# Changing an antibody against an archaeal ACT domain protein

The target, an amino acid-binding ACT domain protein from Archaea: MDECIITQLSIFVNNEPGRLAAVAKTLEDCKVNMKACNLAESTEFGILRAIVDDPDAAAERLTAKGVIVKKTELVGVKISDVPGSLYRPAAALGEAGVNIEYGYAFTGKDVEGLLMRVDDPAKAVDVLKKAGLELIKGSEI

The starting antibody Fv: VH: EVQLQQSGAELVKPGASVKISCKASGYDFTSVSMNWVKQSRGKSLEWIGYIKPRNGGTNYNQRFKGKATLTVDKSSSTAYIQLNSLTSEDSAVYYCARPELKPNPGLAYWGQGTSVTVSS VL: DIVMTQTTSSLSASLGDRVTISCRASQDIQDILNWYQQKPDGTVKLLLYYADLLDSGVPSRFSGSGSGTDYSLTISNLEPEDIATYYCQQSYDKQRTFGGGTKLEIK

This is the structural model for those sequences.
Amino acid sequence: MDECIITQLSIFVNNEPGRLAAVAKTLEDCKVNMKACNLAESTEFGILRAIVDDPDAAAERLTAKGVIVKKTELVGVKISDVPGSLYRPAAALGEAGVNIEYGYAFTGKDVEGLLMRVDDPAKAVDVLKKAGLELIKGSEI
Amino acid sequence: EVQLQQSGAELVKPGASVKISCKASGYDFTSVSMNWVKQSRGKSLEWIGYIKPRNGGTNYNQRFKGKATLTVDKSSSTAYIQLNSLTSEDSAVYYCARPELKPNPGLAYWGQGTSVTVSS
Amino acid sequence: DIVMTQTTSSLSASLGDRVTISCRASQDIQDILNWYQQKPDGTVKLLLYYADLLDSGVPSRFSGSGSGTDYSLTISNLEPEDIATYYCQQSYDKQRTFGGGTKLEIK
């Protein structure tokens, strides 16, 4: 079960001029390699969601630089670019009562799929496996 | 040390207006928003709105548009809330509050509160 | 408006107990939830922000959890100074809203 849990960094940024650029500079200075990212916005701030190489070390380095960051658990499902690829995982989770809070595409060297934040990651893993879906392992990203 | 010092209690008649001050010290007044919160006796906290001292930009709770007006005086590092056309429903404690200087969504510093009593 | 619901309005516990206070949002607020403590004298203090991050100087016996729409505040090893009313509040939407509060009393 833990091998199918993917760690995202969730980085809080102010919606002030230059603040996102400052966080990006800090990532560069800390040698954090982003494999994927997504910016979620509210009216005064955003959450930069990032998939990085060593999330524990990256979070420690970012925190030492004064960046507010937390680690967030995601579940990834491998999908193809054919019609219906998103429907099956969404329907399986919905039928099982697992809420998808958000999701975004991930394209790596050898893996492609949908990363999702869900309210119950362990249940989501179990449900998706029982539905015959192939999950993205943390080691694959 | 960060302090938010509010003006004293107000006893006012229905239909009148009142203006409450919140004097900030111990930080750069223009660096973060100033928020205002209402609490009627025995009830929950209710967000009124905020003002950004740097540019005067405001964001109001829809329920308080027309009731409350937020302003600042940068030269004195003071935020104000004006309440108009007072009724007994406006009787409450009013707080000013600001977030941390580091970006976070919480209101880390609060004034002591100003009691407003509207009585006929 | 996003409605924040604290279904428990009043709670009694003994010193040293562990208590959990619940807060539910009417929609997903993406962890942008804060917890405040209001003492009986009216003093308000930020405890947690971003659902589970402690504000400066807050004792580690306070902790937060949850995601999406369901959040909670846990106080371990209750102390006398924990007598207060606890409010959740979302900052995800520009129309900030508070929960109704949970009053904690110590037996």
């Amino acid at each position: 079960m833990d091998e199918c849990i993917i760690t995202q960094l969730s980085i809080f940024v102010n919606n002030e001029p230059g603040r996102l650029a400052a966080v990006a500079k800090t990532l560069e200075d800390c040698k954090v390699n982003m494999k994927a990212c997504n910016l979620a916005e509210s009216t005064e701030f955003g959450i930069l969601r990032a998939i990085v190489d060593d999330p524990d070390a990256a979070a420690e380095r970012l925190t030492a630089k004064g960046v507010i960051v937390k680690k967030t658990e995601l579940v990834g499902v491998k999908i193809s670019d054919v019609p219906g690829s998103l429907y099956r995982p969404a329907a399986a989770l919905g039928e099982a009562g697992v809420n998808i809070e958000y999701g975004y595409a991930f394209t790596g060297k050898d893996v492609e799929g949908l990363l999702m934040r869900v309210d119950d990651p362990a249940k989501a893993v179990d449900v998706l496996k029982k539905a015959g879906l192939e999950l993205i392992k943390g080691s694959e990203i | 040390e960060v302090q938010l010092q509010q003006s004293g209690a107000e006893l006012v008649k229905p239909g009148a207006s009142v203006k409450i001050s919140c004097k900030a010290s111990g930080y750069d007044f223009t660096s973060v928003s100033m928020n205002w919160v209402k609490q009627s006796r025995g009830k929950s906290l209710e967000w009124i709105g905020y003002i950004k001292p740097r540019n005067g930009g405001t964001n109001y709770n829809q329920r308080f548009k027309g009731k409350a007006t937020l302003t600042v005086d940068k030269s004195s590092s003071t935020a104000y809330i004006q309440l108009n056309s007072l009724t007994s429903e406006d009787s409450a404690v009013y707080y000013c509050a600001r977030p941390e200087l580091k970006p976070n969504p919480g209101l880390a510093y609060w004034g002591q509160g100003t009691s407003v009593t509207v009585s006929s | 408006d996003i409605v924040m619901t604290q279904t428990t309005s009043s709670l009694s516990a003994s010193l040293g107990d562990r208590v959990t206070i619940s807060c539910r949002a009417s929609q997903d607020i993406q962890d942008i939830l804060n917890w405040y403590q209001q003492k009986p004298d009216g003093t308000v203090k930020l405890l947690l922000y971003y659902a589970d991050l402690l504000d400066s100087g807050v004792p580690s016996r306070f902790s937060g959890s949850g995601s999406g729409t369901d959040y909670s505040l846990t106080i371990s090893n209750l102390e006398p100074e924990d007598i207060a009313t606890y409010y959740c509040q979302q900052s995800y939407d520009k129309q900030r809203t508070f929960g109704g509060g949970t009053k904690l009393e110590i037996k």

The site spans strand residues such as F12, I47, R49 and K70, loop residues S42 to E44 and I68, and R19 on a helix. Target residues have no prefix, while H: and L: mark the antibody's heavy and light chains, each numbered sequentially.

All structures and outcomes here are model predictions, not experimental results. Each mutant is built on the best design so far, the incumbent, and compared with it.

## L:D52N

Problem: L:D52 in CDR-L2 forms a salt bridge with K70. What does a neutral amide do here?

Solution: The mutant ranks better and becomes the incumbent. L:N52 only grazes K70 in this model, so the contacts do not explain the gain. The charge may be dispensable because L:D31 also pairs with K70.

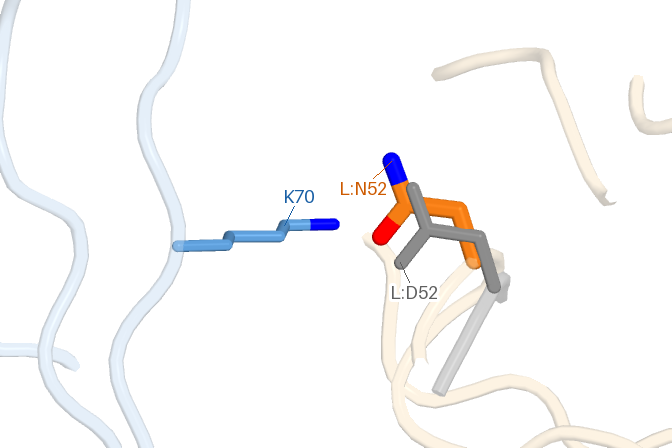
L:D52N beside K70, with the old side chain gray, the new one orange and target residues blue. Dashes in these pictures mark polar contacts in a single prediction; a bond that most other predictions lack is treated as absent in the text.

## L:Y49M

Problem: Framework residue L:Y49 rests against I68. How does methionine compare?

Solution: Predicted affinity is about the same, and tyrosine stays. L:M49 hardly reaches I68, suggesting that this contact contributes little.

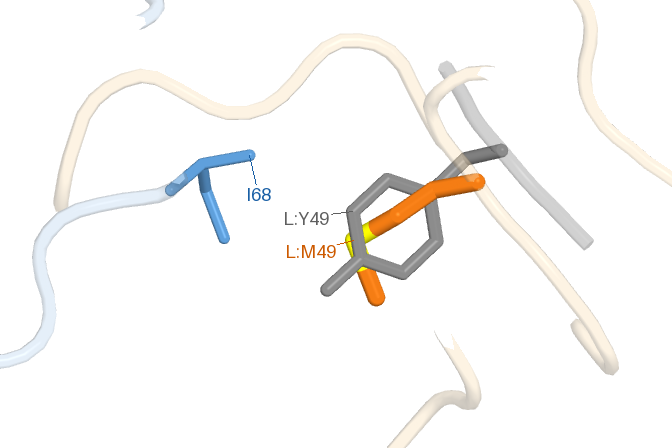
L:Y49M near I68.

## L:Y50V and L:L53I

Problem: In CDR-L2, L:Y50 contacts I47 and K70, with a backbone hydrogen bond to the latter, while L:L53 brushes I68 to K70. What follows from two beta-branched replacements?

Solution: The mutant ranks level with the incumbent and is set aside. The pose shifts, with L:V50 against F12 and K70 and L:I53 skimming I68. Gains elsewhere, including a hydrogen bond from H:S33 to E44, may offset losses such as the salt bridge from L:D31 to R117.

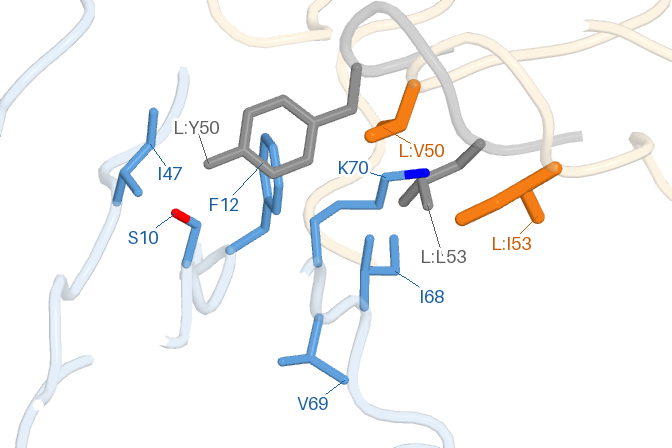
L:Y50V and L:L53I with F12, I47, I68, V69 and K70.

## L:D31E

Problem: L:D31 in CDR-L1 forms salt bridges with K70 and R117. Does a longer acid matter?

Solution: The ranking hardly moves, so aspartate remains. L:E31 keeps both bridges, suggesting that these flexible basic partners accommodate either length.

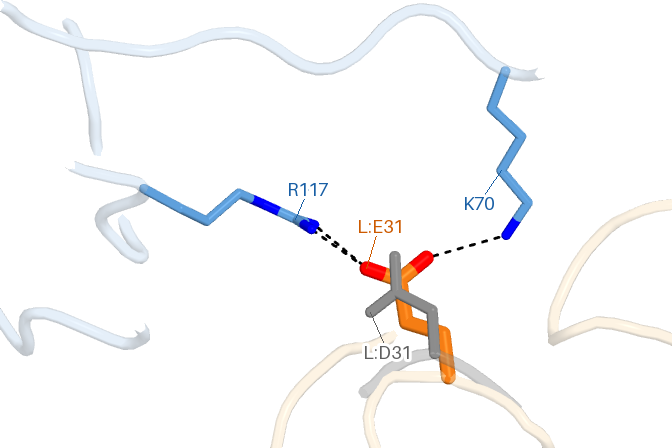
L:D31E with K70 and R117.

## H:P103D

Problem: H:P103 in CDR-H3 lies against F12 and N14. How does an acid fare there?

Solution: Predicted affinity is far higher, and the change is carried forward. H:D103 forms a salt bridge with R19, hydrogen bonds to the N14 backbone and touches V13. Neighbouring H:K102 gains a backbone hydrogen bond to N14 and a salt bridge with E16, while H:P105 meets F45. The carboxylate probably anchors the loop through polar interactions that proline cannot offer.

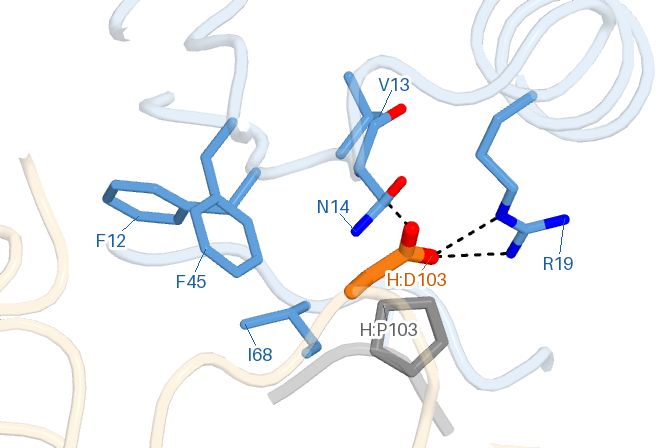
H:P103D with F12, V13, N14 and R19.

## H:L101S

Problem: H:L101 in CDR-H3 only grazes G66. What does a small polar residue do?

Solution: The modelled interface is about as good, and the incumbent stands. H:S101 merely brushes I68, so this position seems peripheral.

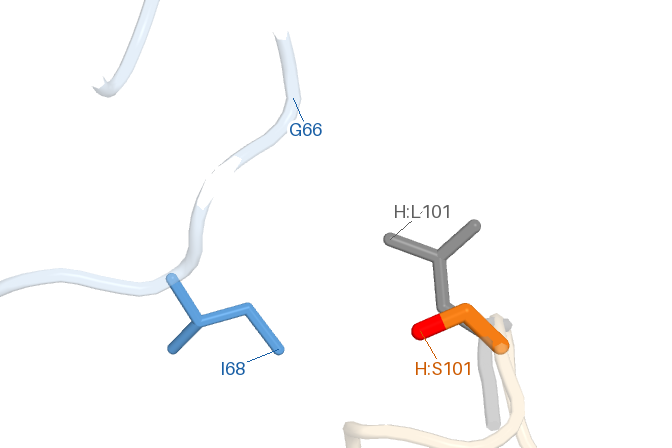
H:L101S near G66 and I68.

## H:L101S and H:P105S

Problem: H:L101 skims G66, and H:P105 sits against F45. What if both become serine?

Solution: This mutant scores above the incumbent and replaces it, with both changes kept. H:S105 still meets F45, and H:S101 brushes I68. Since H:L101S alone is neutral, the gain points to H:P105S, possibly in concert with it. The contacts offer no explanation, though removing proline may let the loop settle more easily.

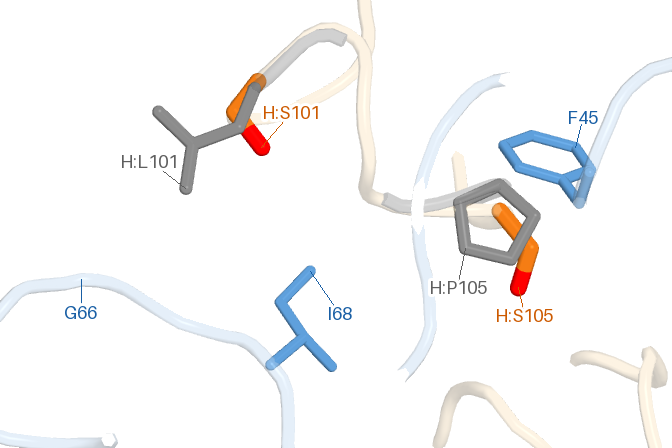
H:L101S and H:P105S with F45, G66 and I68.

## L:Y49R and L:Y92F

Problem: L:Y49 touches I68, while L:Y92 in CDR-L3 lies against S42 and makes backbone hydrogen bonds with S42 and T43. What happens with arginine and phenylalanine, respectively?

Solution: The pair is expected to reduce affinity and is dropped. L:R49 scarcely reaches I68, and L:F92 holds S42 but releases T43. H:Y50 also loses E44, and H:K102 its bridge to E16. These polar losses may explain the decline, but neither change can be singled out.

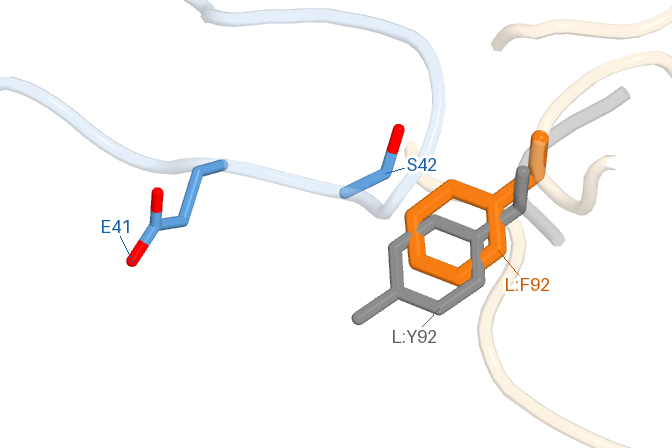
L:Y92F with E41 and S42.

## L:R96Y

Problem: L:R96 in CDR-L3 forms a salt bridge with E44. What is the effect of tyrosine?

Solution: The two designs rank alike, and arginine is retained. L:Y96 lies against E44 and hydrogen bonds to it, so a neutral donor apparently suffices.

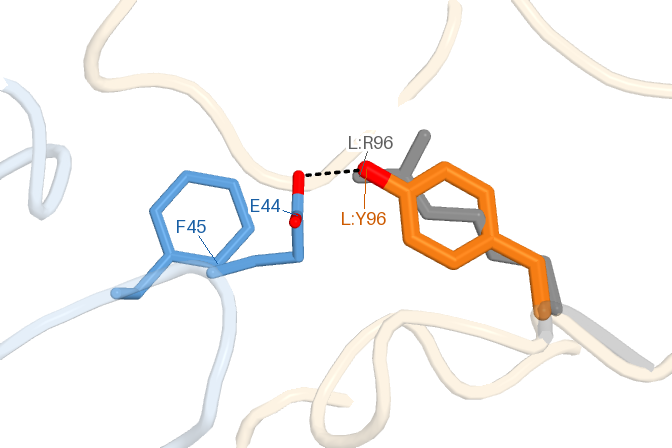
L:R96Y with E44 and F45.

## H:Y50R and L:R96H

Problem: H:Y50 in CDR-H2 hydrogen bonds to E44, which also pairs with L:R96. What if the arginine is on the heavy chain, with histidine on the light?

Solution: Predicted affinity holds steady, leaving the incumbent in place. H:R50 supplies the salt bridge and L:H96 the hydrogen bond. E44 thus keeps similar partners, which may be why little changes even though L:Y92 loses its bonds to T43.

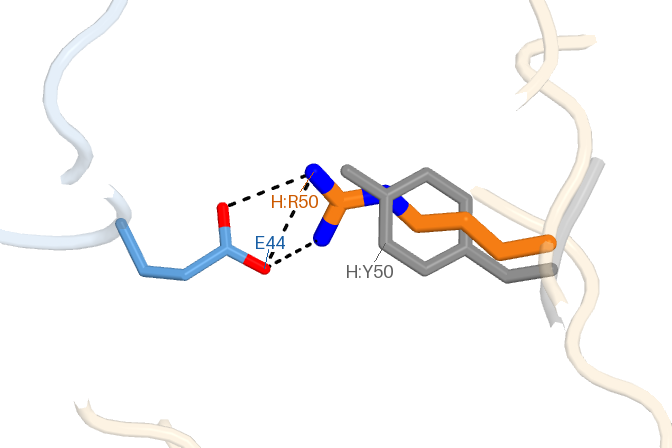
H:Y50R beside E44.

## L:N52P and L:L53F

Problem: In the incumbent, L:N52 hydrogen bonds to K70 and L:L53 leans on it. How do proline and phenylalanine compare?

Solution: The modelled interface deteriorates, and neither change is kept. L:F53 covers I68, V69 and K70, but L:P52 hardly touches K70, and L:Y50 loses its backbone bond to that lysine. The added packing seems not to repay the lost hydrogen bonds.

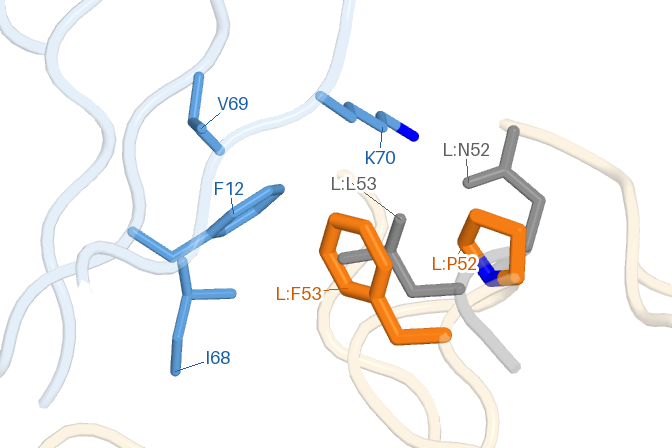
L:N52P and L:L53F with F12, I68, V69 and K70.

## H:D103R and L:Y49T

Problem: H:D103 engages V13, N14 and R19, while L:Y49 meets I68. What do a charge reversal and a smaller side chain bring?

Solution: The mutant scores below the incumbent and is discarded. H:R103 hydrogen bonds to the G66 backbone instead, L:T49 has no stable contact, and H:K102 loses its bond to N14. Giving up the acid beside R19 is the likely cost, although L:Y49T may contribute.

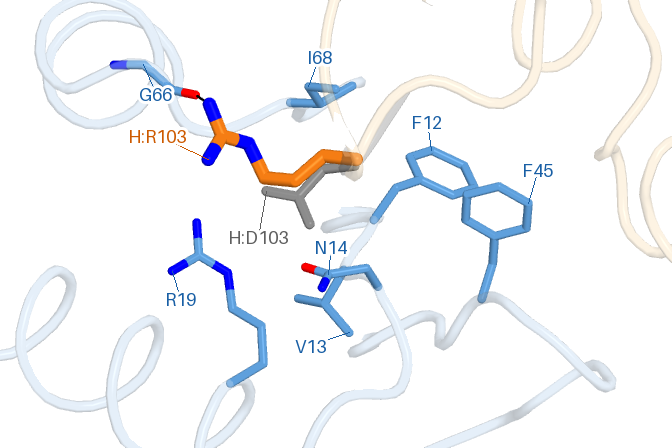
H:D103R with V13, N14, R19 and G66.

## H:R54K

Problem: H:R54 in CDR-H2 makes no lasting contact with the target. Does lysine make a difference?

Solution: The ranking is essentially unchanged, so the incumbent stays. H:K54 also remains clear of the target, which probably explains the tie.

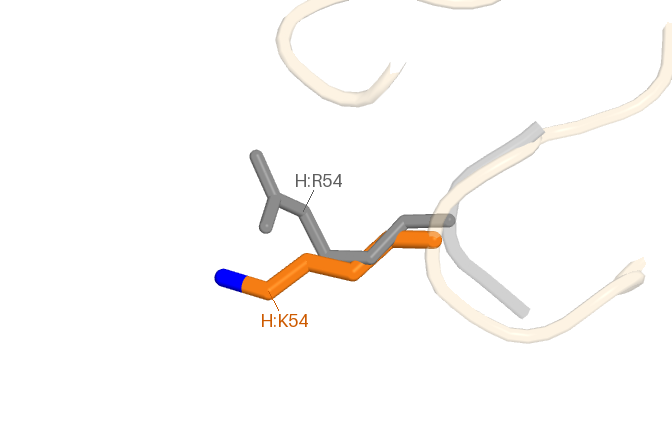
H:R54K, with no target residue near enough to draw.

## L:Q30W and L:R96N

Problem: L:Q30 in CDR-L1 hydrogen bonds to R49, and L:R96 pairs with E44. How do tryptophan and asparagine fare?

Solution: This mutant ranks worse and is not adopted. L:W30 spreads over A40, E41, S42 and I47 without the R49 bond, while L:N96 has no stable partner. L:K94 picks up a salt bridge with E44 and L:D93 bonds to T43, but L:Y92 lets go of T43. The lost polar contacts may outweigh the new ones, with either change potentially responsible.

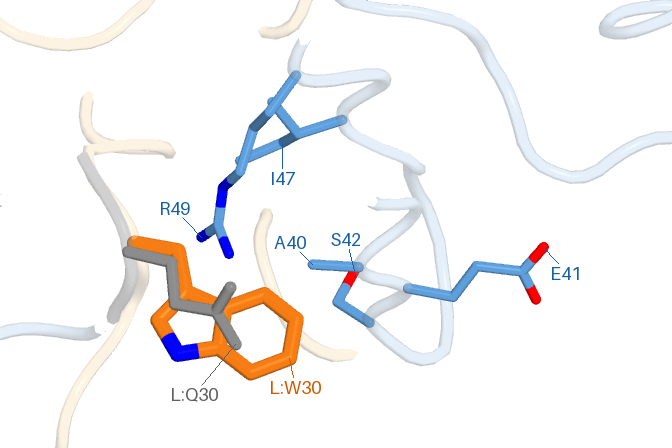
L:Q30W with A40, E41, S42, I47 and R49.

## The resulting design

The best design overall carries L:D52N, H:L101S, H:P103D and H:P105S. It ranks far better than the start, and its interface is predicted with confidence.

Its sequence: VH: EVQLQQSGAELVKPGASVKISCKASGYDFTSVSMNWVKQSRGKSLEWIGYIKPRNGGTNYNQRFKGKATLTVDKSSSTAYIQLNSLTSEDSAVYYCARPESKDNSGLAYWGQGTSVTVSS VL: DIVMTQTTSSLSASLGDRVTISCRASQDIQDILNWYQQKPDGTVKLLLYYANLLDSGVPSRFSGSGSGTDYSLTISNLEPEDIATYYCQQSYDKQRTFGGGTKLEIK

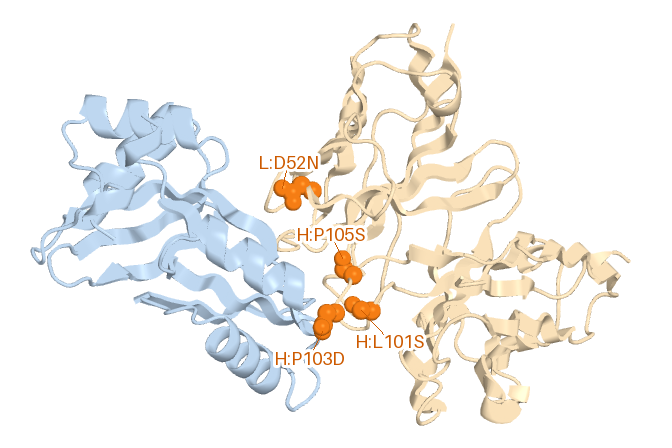
The whole final complex, with the target pale blue, the binder pale orange and the changed side chains as orange spheres.

## What the target wants

Most clearly, the predictions favor aspartate at H:103, facing R19 and the N14 backbone, with H:K102 reaching E16. They also favor serine over proline at H:105, at least alongside H:S101.

Around K70, the favored arrangement is an acid of either length at L:31, shared with R117, a neutral amide at L:52 and a backbone bond from L:Y50. E44 suits hydrogen bond donors at H:50 and L:96, with the positive charge optional. The best design also keeps L:Q30 on R49, the L:Y92 backbone on S42 and T43, and nonpolar contacts with F12, F45 and I68.

The predictions argue against a positive charge at H:103 and against trading hydrogen bonds at K70, R49 or E44 for aromatic bulk, although these warnings all come from paired changes.